Q: Which surface of the target does this binder cover? The target is a nucleotidyltransferase, and the binder is an 80-residue minibinder.

Target sequence: MRDDPGRVLDILEAIDRIDKGAVKGKDFFYHDEMTQVWVIHHLQIIGEAVRGISPEFRMAHPDIPWSEIIGMRNILVHHYFGIDRDAIWKVVEHDLPILKKQFSR

Starting binder: PTAADRVIARLREGYPAEDMVRALEGLNPDDMTLDELKRLVLALARYIFSRDDISEDNDRELWRYLRIFLRAYVDMEARQ

Folding the sequences together gives this model.
Amino acid sequence: MRDDPGRVLDILEAIDRIDKGAVKGKDFFYHDEMTQVWVIHHLQIIGEAVRGISPEFRMAHPDIPWSEIIGMRNILVHHYFGIDRDAIWKVVEHDLPILKKQFSR
Amino acid sequence: PTAADRVIARLREGYPAEDMVRALEGLNPDDMTLDELKRLVLALARYIFSRDDISEDNDRELWRYLRIFLRAYVDMEARQ
């Protein structure tokens, strides 16, 4: 049974794995389906971990956008054959570095 | 055709999620080639992303298998 520190470690590890998959840059991500699947998979891991974080932990970290992170799962459930590469890349490029800093404290 | 090829074909044909969970349980990534792992991962990902009729329980199992086969692919590719 995972506790809050364990879930935070899972989140940080998933972010690091996403960074590894994104190291080749935006153009590579846009054209390499395996990289897209890799990134989406680890975003799913983050969403699941955040969903398990206690209310007490969330109250102690009000600067983390908990509801937006949980809603990220909805971005991953796309009903028309494709991954929204622009939305995913925006999360990777802009949101994850902020999130990593927040959880590393 | 290999066991992986048969599962890939069923994923592409849109078999019910319950059937795909059982089919995936029968695969061992240690018995698969790098090409089979890649093709399976892509077919499974497309299956999951394209459907809106998967129960929460089956969705969780399909994502679990995606992780298993994706990890196997990455580990095998790293050994090349």

A: It covers a mostly helical patch, where the target's hydrophobic M34, V37, W38 and I40 lie among the polar E33, H41 and Q44. The binder meets it with helices 3 and 4. All structures and binding outcomes here are computed predictions, not measurements.

Q: Call the best design so far the parent. What does K38W do in its helix 3?

A: It gives a poorer predicted binder. The parent's K38 rests against target M34. The variant cannot be placed reliably, so it is only an inference that a bulky, rigid ring fits there less well than a flexible chain.

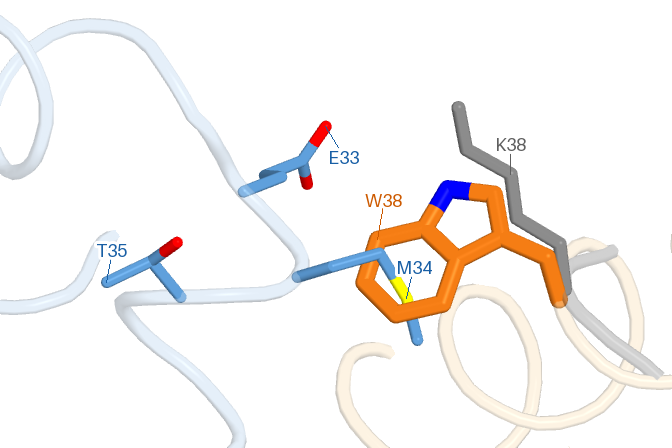
K38W laid onto the parent's pose, with the old side chain gray, the new one orange and target E33, M34 and T35 blue. Each close-up shows one of several predicted models, with close polar atoms joined by dashes; the text goes by what most predictions agree on, which may be fewer bonds.

Q: What about V41M/R46N/S50Y, all in helix 3?

A: This variant is also a poorer predicted binder. In the parent, V41 touches target M34, R46 forms a salt bridge with target E33, and S50 grazes target H79. Neutral asparagine cannot keep that charge pair, but the new pose is uncertain and no single mutation can be blamed.

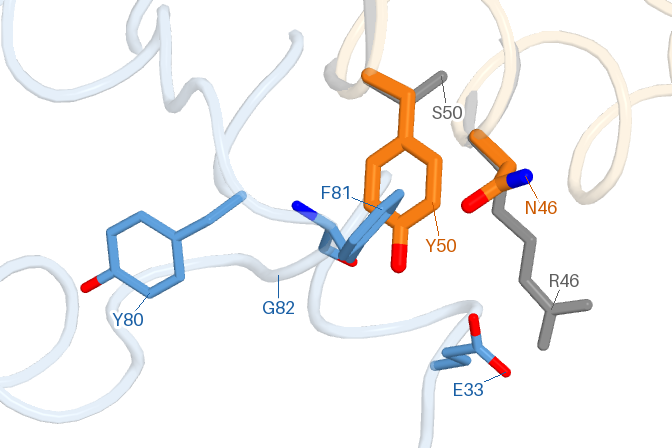
S50Y and R46N overlaid on the parent's pose, near target E33, Y80 and F81.

Q: And L42H/D59T/R71K?

A: The result is a poorer predicted binder, with no dependable pose. The parent's L42 lies against target E33 and M34. In helix 4, D59 has no steady partner and R71 sits near the like-charged target R17. Lysine keeps that positive charge, while histidine makes position 42 more polar.

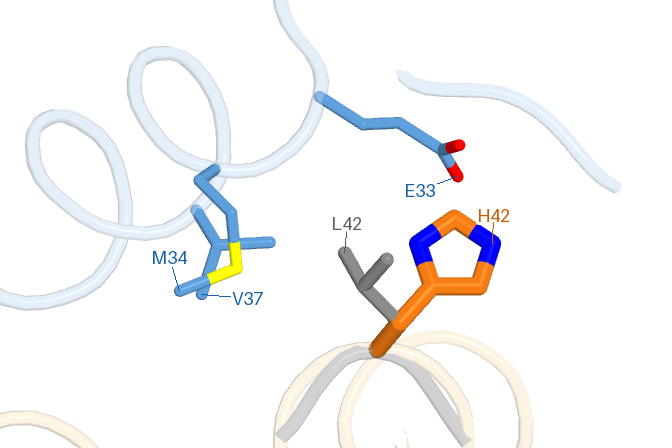
L42H overlaid on the parent's pose, beside target E33, M34 and V37.

Q: How does D59E fare alone?

A: Predicted binding is about the same, and the parent stays. Glutamate lengthens an acidic side chain that has no consistent target contact. Whether it reaches anything in this variant is unresolved.

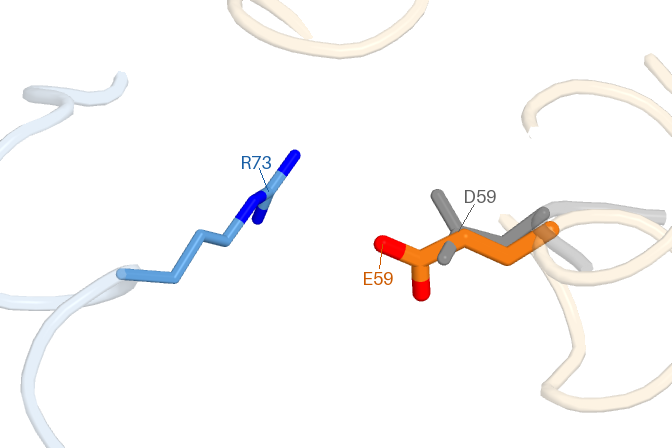
D59E with target R73.

Q: What happens with L66N in helix 4?

A: It is a comparable predicted binder and is not kept. The parent's L66 packs against target V37, so a polar amide might be expected to cost something. Without a trustworthy pose, the tolerance goes unexplained.

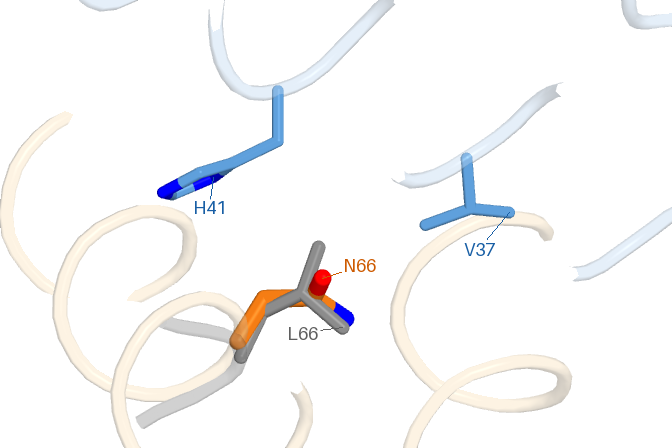
L66N with target V37 and H41.

Q: What comes of S50H/R71V/Y73W?

A: Together they make a poorer predicted binder. Valine removes the positive charge near target R17, histidine enlarges a residue that skims target H79, and tryptophan replaces a tyrosine resting on target M34. Where the new side chains settle is unclear.

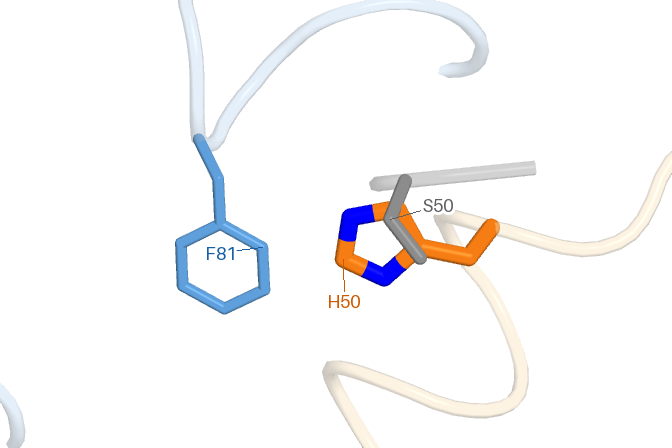
S50H with target F81.

Q: And Y73W by itself?

A: That alone yields a poorer predicted binder, so it may contribute to the preceding result. The larger ring on helix 4 perhaps fits against target M34 less well than tyrosine, though no reliable pose confirms this.

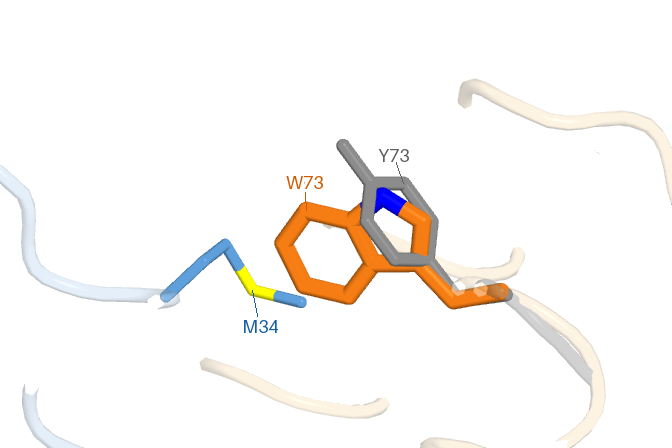
Y73W overlaid on the parent's pose, next to target M34.

Q: What does R67H do in helix 4?

A: It makes a far better predicted binder and becomes the parent. The binder's R67 only leans on target H41, whereas H67 keeps that packing and adds a hydrogen bond to it. A compact, largely neutral polar group may suit this spot better than a long cation, at least in this background.

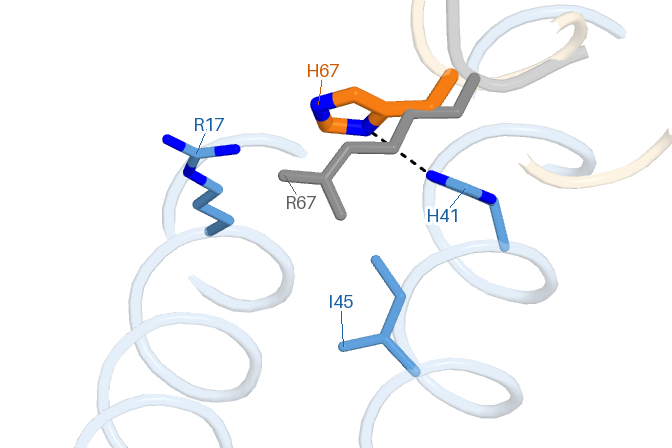
R67H among target R17, H41 and I45.

Q: From there, what about F49L/D59E/V74F?

A: This is a better predicted binder, and all three mutations carry forward. On helix 3, F49 touches target I40, Y80 and F81, while the smaller L49 retains I40. On helix 4, E59 turns a glancing contact with target R73 into a salt bridge, and F74 reaches target M34 as well as the W38 that valine touches. Binder V41, L66 and L70 also gain packing against target V37. The helices may seat more snugly, but no one mutation earns the credit.

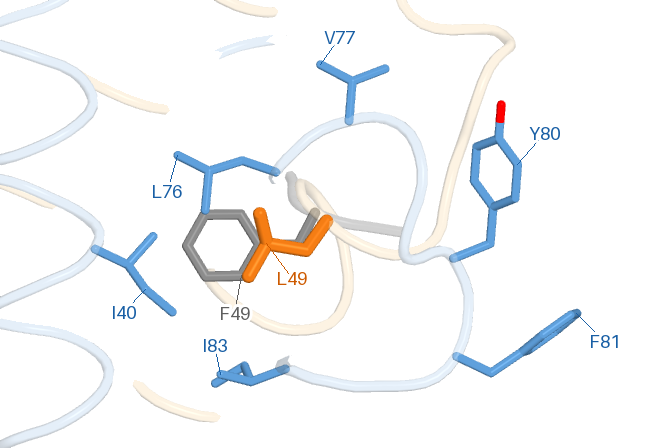
F49L with target I40, L76, Y80 and F81.

Q: What if H67R restores the arginine?

A: Predicted binding hardly changes, and H67 stays. Arginine still lies against target H41 but loses the hydrogen bond. Given the large earlier effect, the three intervening mutations may have made the interface less dependent on this position.

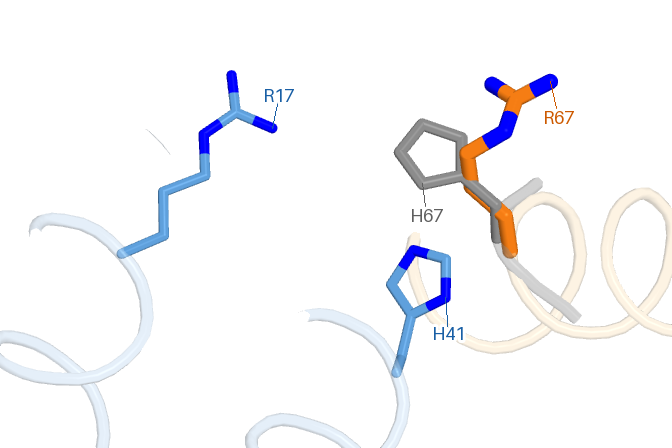
H67R with target R17 and H41.

Q: How about F74D?

A: The variant is a similar predicted binder, so F74 remains. Aspartate keeps contact with target W38 but loses M34, and binder V41 and L70 come away from target V37. Those particular contacts seem dispensable here.

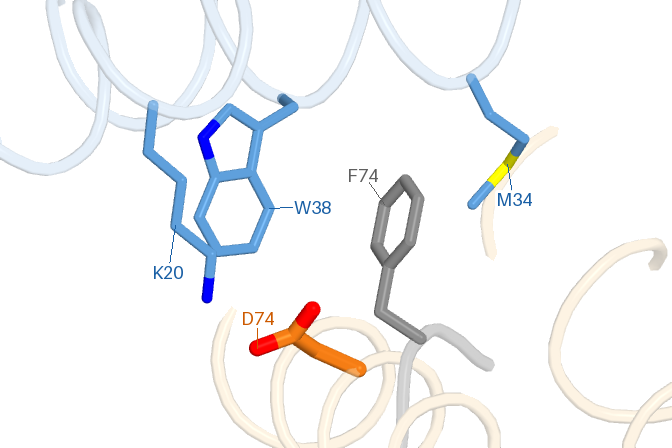
F74D with target K20, M34 and W38.

Q: What does L42H do on its own?

A: It produces a far poorer predicted binder. Leucine packs against target E33 and M34, whereas histidine only brushes E33, and the salt bridge from binder R46 to target E33 disappears. The polar ring probably fits badly where leucine's branched hydrocarbon sits.

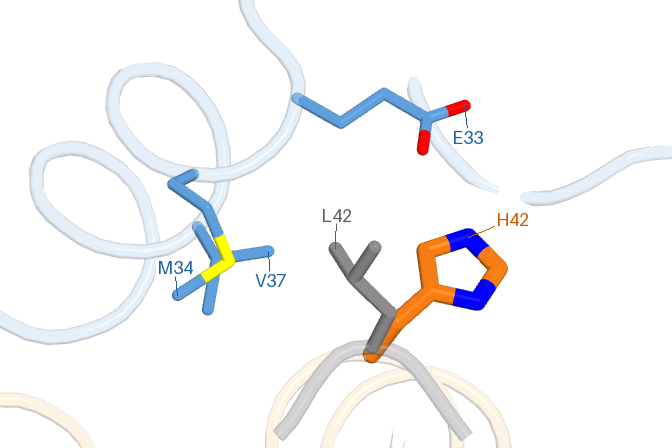
L42H with target E33, M34 and V37.

Q: And R51L/W63T/L70W?

A: A far poorer predicted binder results, and its pose shifts. Binder position 51, in a loop, has no steady target contact either way. On helix 4, W63 lies on target Q44, while T63 touches H41 instead. W70 keeps leucine's target partners V37, W38 and H41, but binder V41 and L66 lose target V37, and F74 loses target M34. Redistributing bulk along the helix may unseat it, though the mutations' effects cannot be separated.

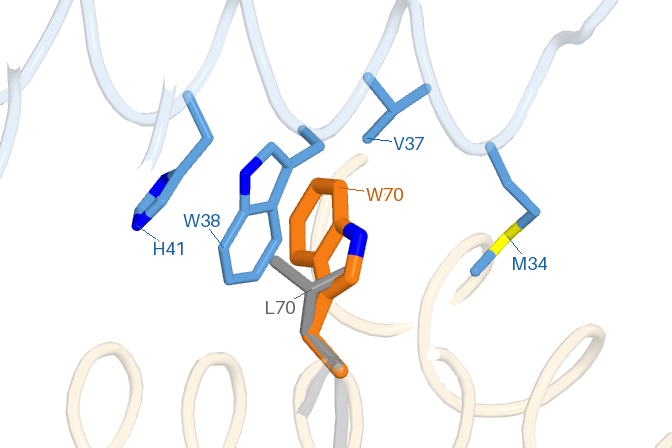
L70W with the parent laid onto the new pose, showing target M34, V37, W38 and H41.

Q: What is the effect of L42A/E59D/L66D?

A: This too is a far poorer predicted binder. A42 scarcely reaches target E33 and V37, and D66 trades packing on target V37 for a hydrogen bond to H41. D59 preserves the salt bridge with target R73. Binder L49 also loses target I40, and L70 loses target V37, so the combined loss of hydrophobic packing is a plausible cause.

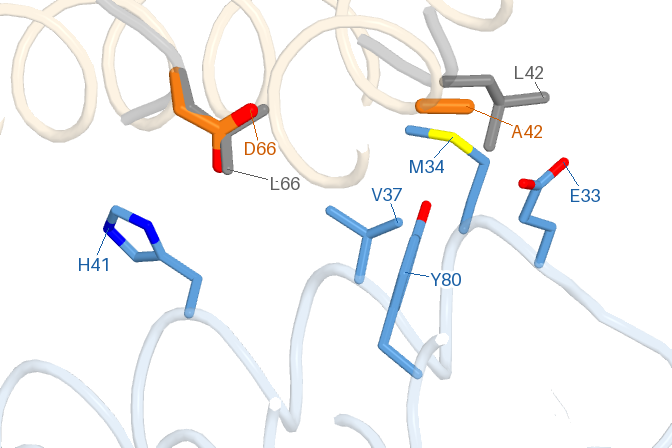
L42A and L66D with target E33, M34, V37 and H41.

Q: What about L42S?

A: It comes out about level in predicted binding, and L42 is retained. Serine replaces leucine's packing with a hydrogen bond to target E33. Binder A45 gains target Y80, and R46 and S50 gain target F81. Meanwhile R46 loses its salt bridge, L49 loses target I40, and L70 loses target H41. The new contacts may offset the losses, a compensation that histidine does not show.

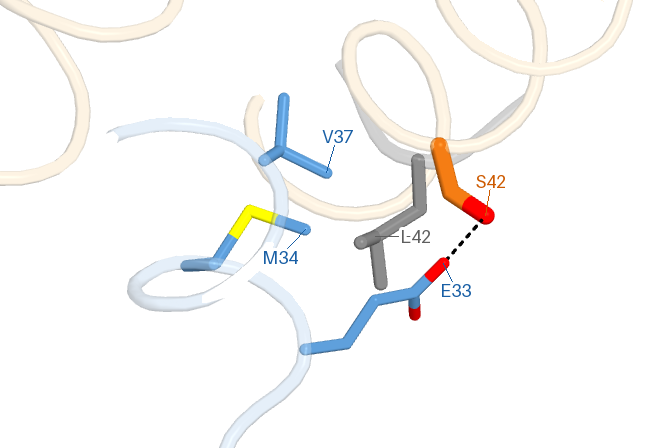
L42S with target E33, M34 and V37.

Q: How does K38F/L42K/Y73W turn out?

A: It is a far poorer predicted binder, with no credible placement. All three original side chains touch target M34, so the packing around that methionine is probably disturbed. Y73W is unfavorable alone in the starting design, but its share here is unknown.

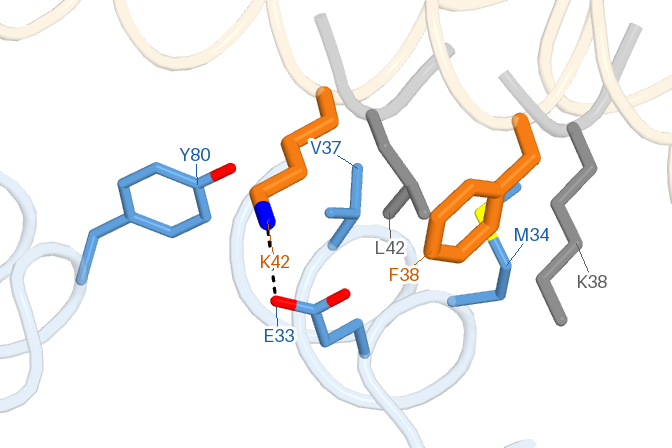
L42K and K38F with target E33, M34, V37 and Y80.

Q: And K38R?

A: The two designs are roughly equivalent predicted binders, so K38 stays. Arginine maintains the contact with target M34 and adds a salt bridge to target E33. That glutamate already pairs with binder R46, which may be why another positive partner adds little.

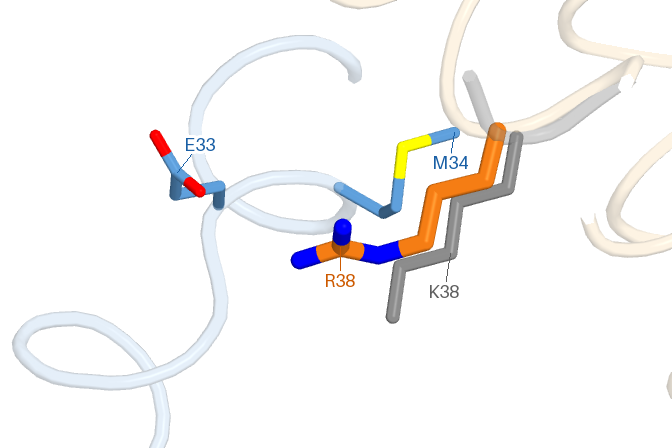
K38R with target E33 and M34.

Q: What does R71Y do?

A: It gives a far better predicted binder, which becomes the parent. The binder's R71 touches target W38 but holds a positive charge near target R17. Tyrosine keeps the W38 contact and both packs against and hydrogen-bonds to target H42. Relief of repulsion and the added ring contacts probably both help.

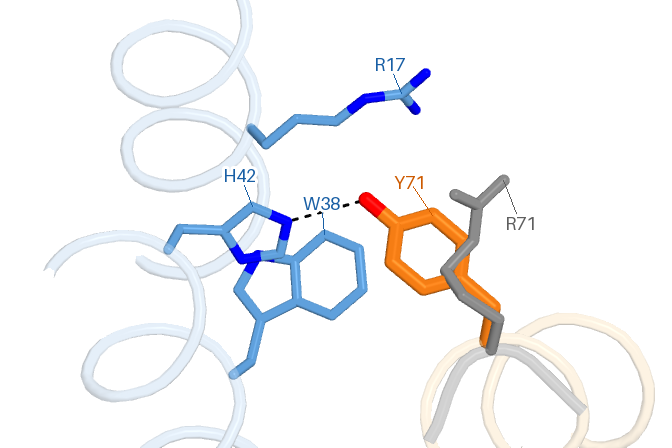
R71Y with target R17, W38 and H42.

Q: What about H67S?

A: Predicted binding is essentially unchanged, and H67 is kept. Serine, like histidine, touches target H41 and hydrogen-bonds to it, so a ring seems unnecessary here. Binder Y71 also gains packing and a hydrogen bond with target R17, without evident benefit.

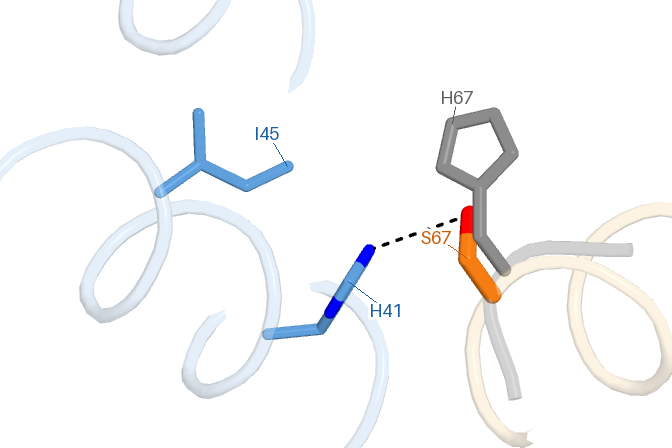
H67S with target H41 and I45.

Q: Which design is best overall?

A: The one carrying F49L/D59E/R67H/R71Y/V74F, a far better predicted binder than the start, with a confidently modelled interface.

Its sequence: PTAADRVIARLREGYPAEDMVRALEGLNPDDMTLDELKRLVLALARYILSRDDISEDNERELWRYLHIFLYAYFDMEARQ

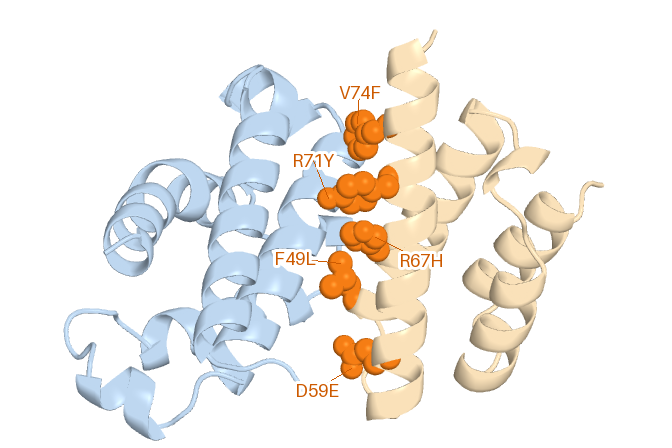
The whole final complex, with the target pale blue, the binder pale orange and side chains that differ from the start as orange spheres.

Q: So what does this target want from a binder?

A: The predictions favor a closely fitted, mostly hydrophobic face. Binder K38, V41, L42, Y73 and F74 surround target M34, while V41, A45, L66 and L70 cover target V37. In the final model, binder L49 meets target I40, L76 and Y80, and W63 lies on target H41 and Q44. Salt bridges join binder R46 to target E33 and binder E59 to target R73.

The clearest gains come on helix 4. Position 71 favors tyrosine, an uncharged ring that can pack on target W38 and hydrogen-bond to H42. Position 67 suits a compact hydrogen-bonding partner for target H41, either histidine or serine, although arginine is tolerated in an improved background. Positions 66 and 74 each accept a polar substitution, and position 38 takes lysine or arginine.

The predictions disfavor tryptophan at binder positions 38 and 73 and histidine at 42, where leucine or serine serves better. They also argue against changing several packing residues at once around target M34, V37 and H41.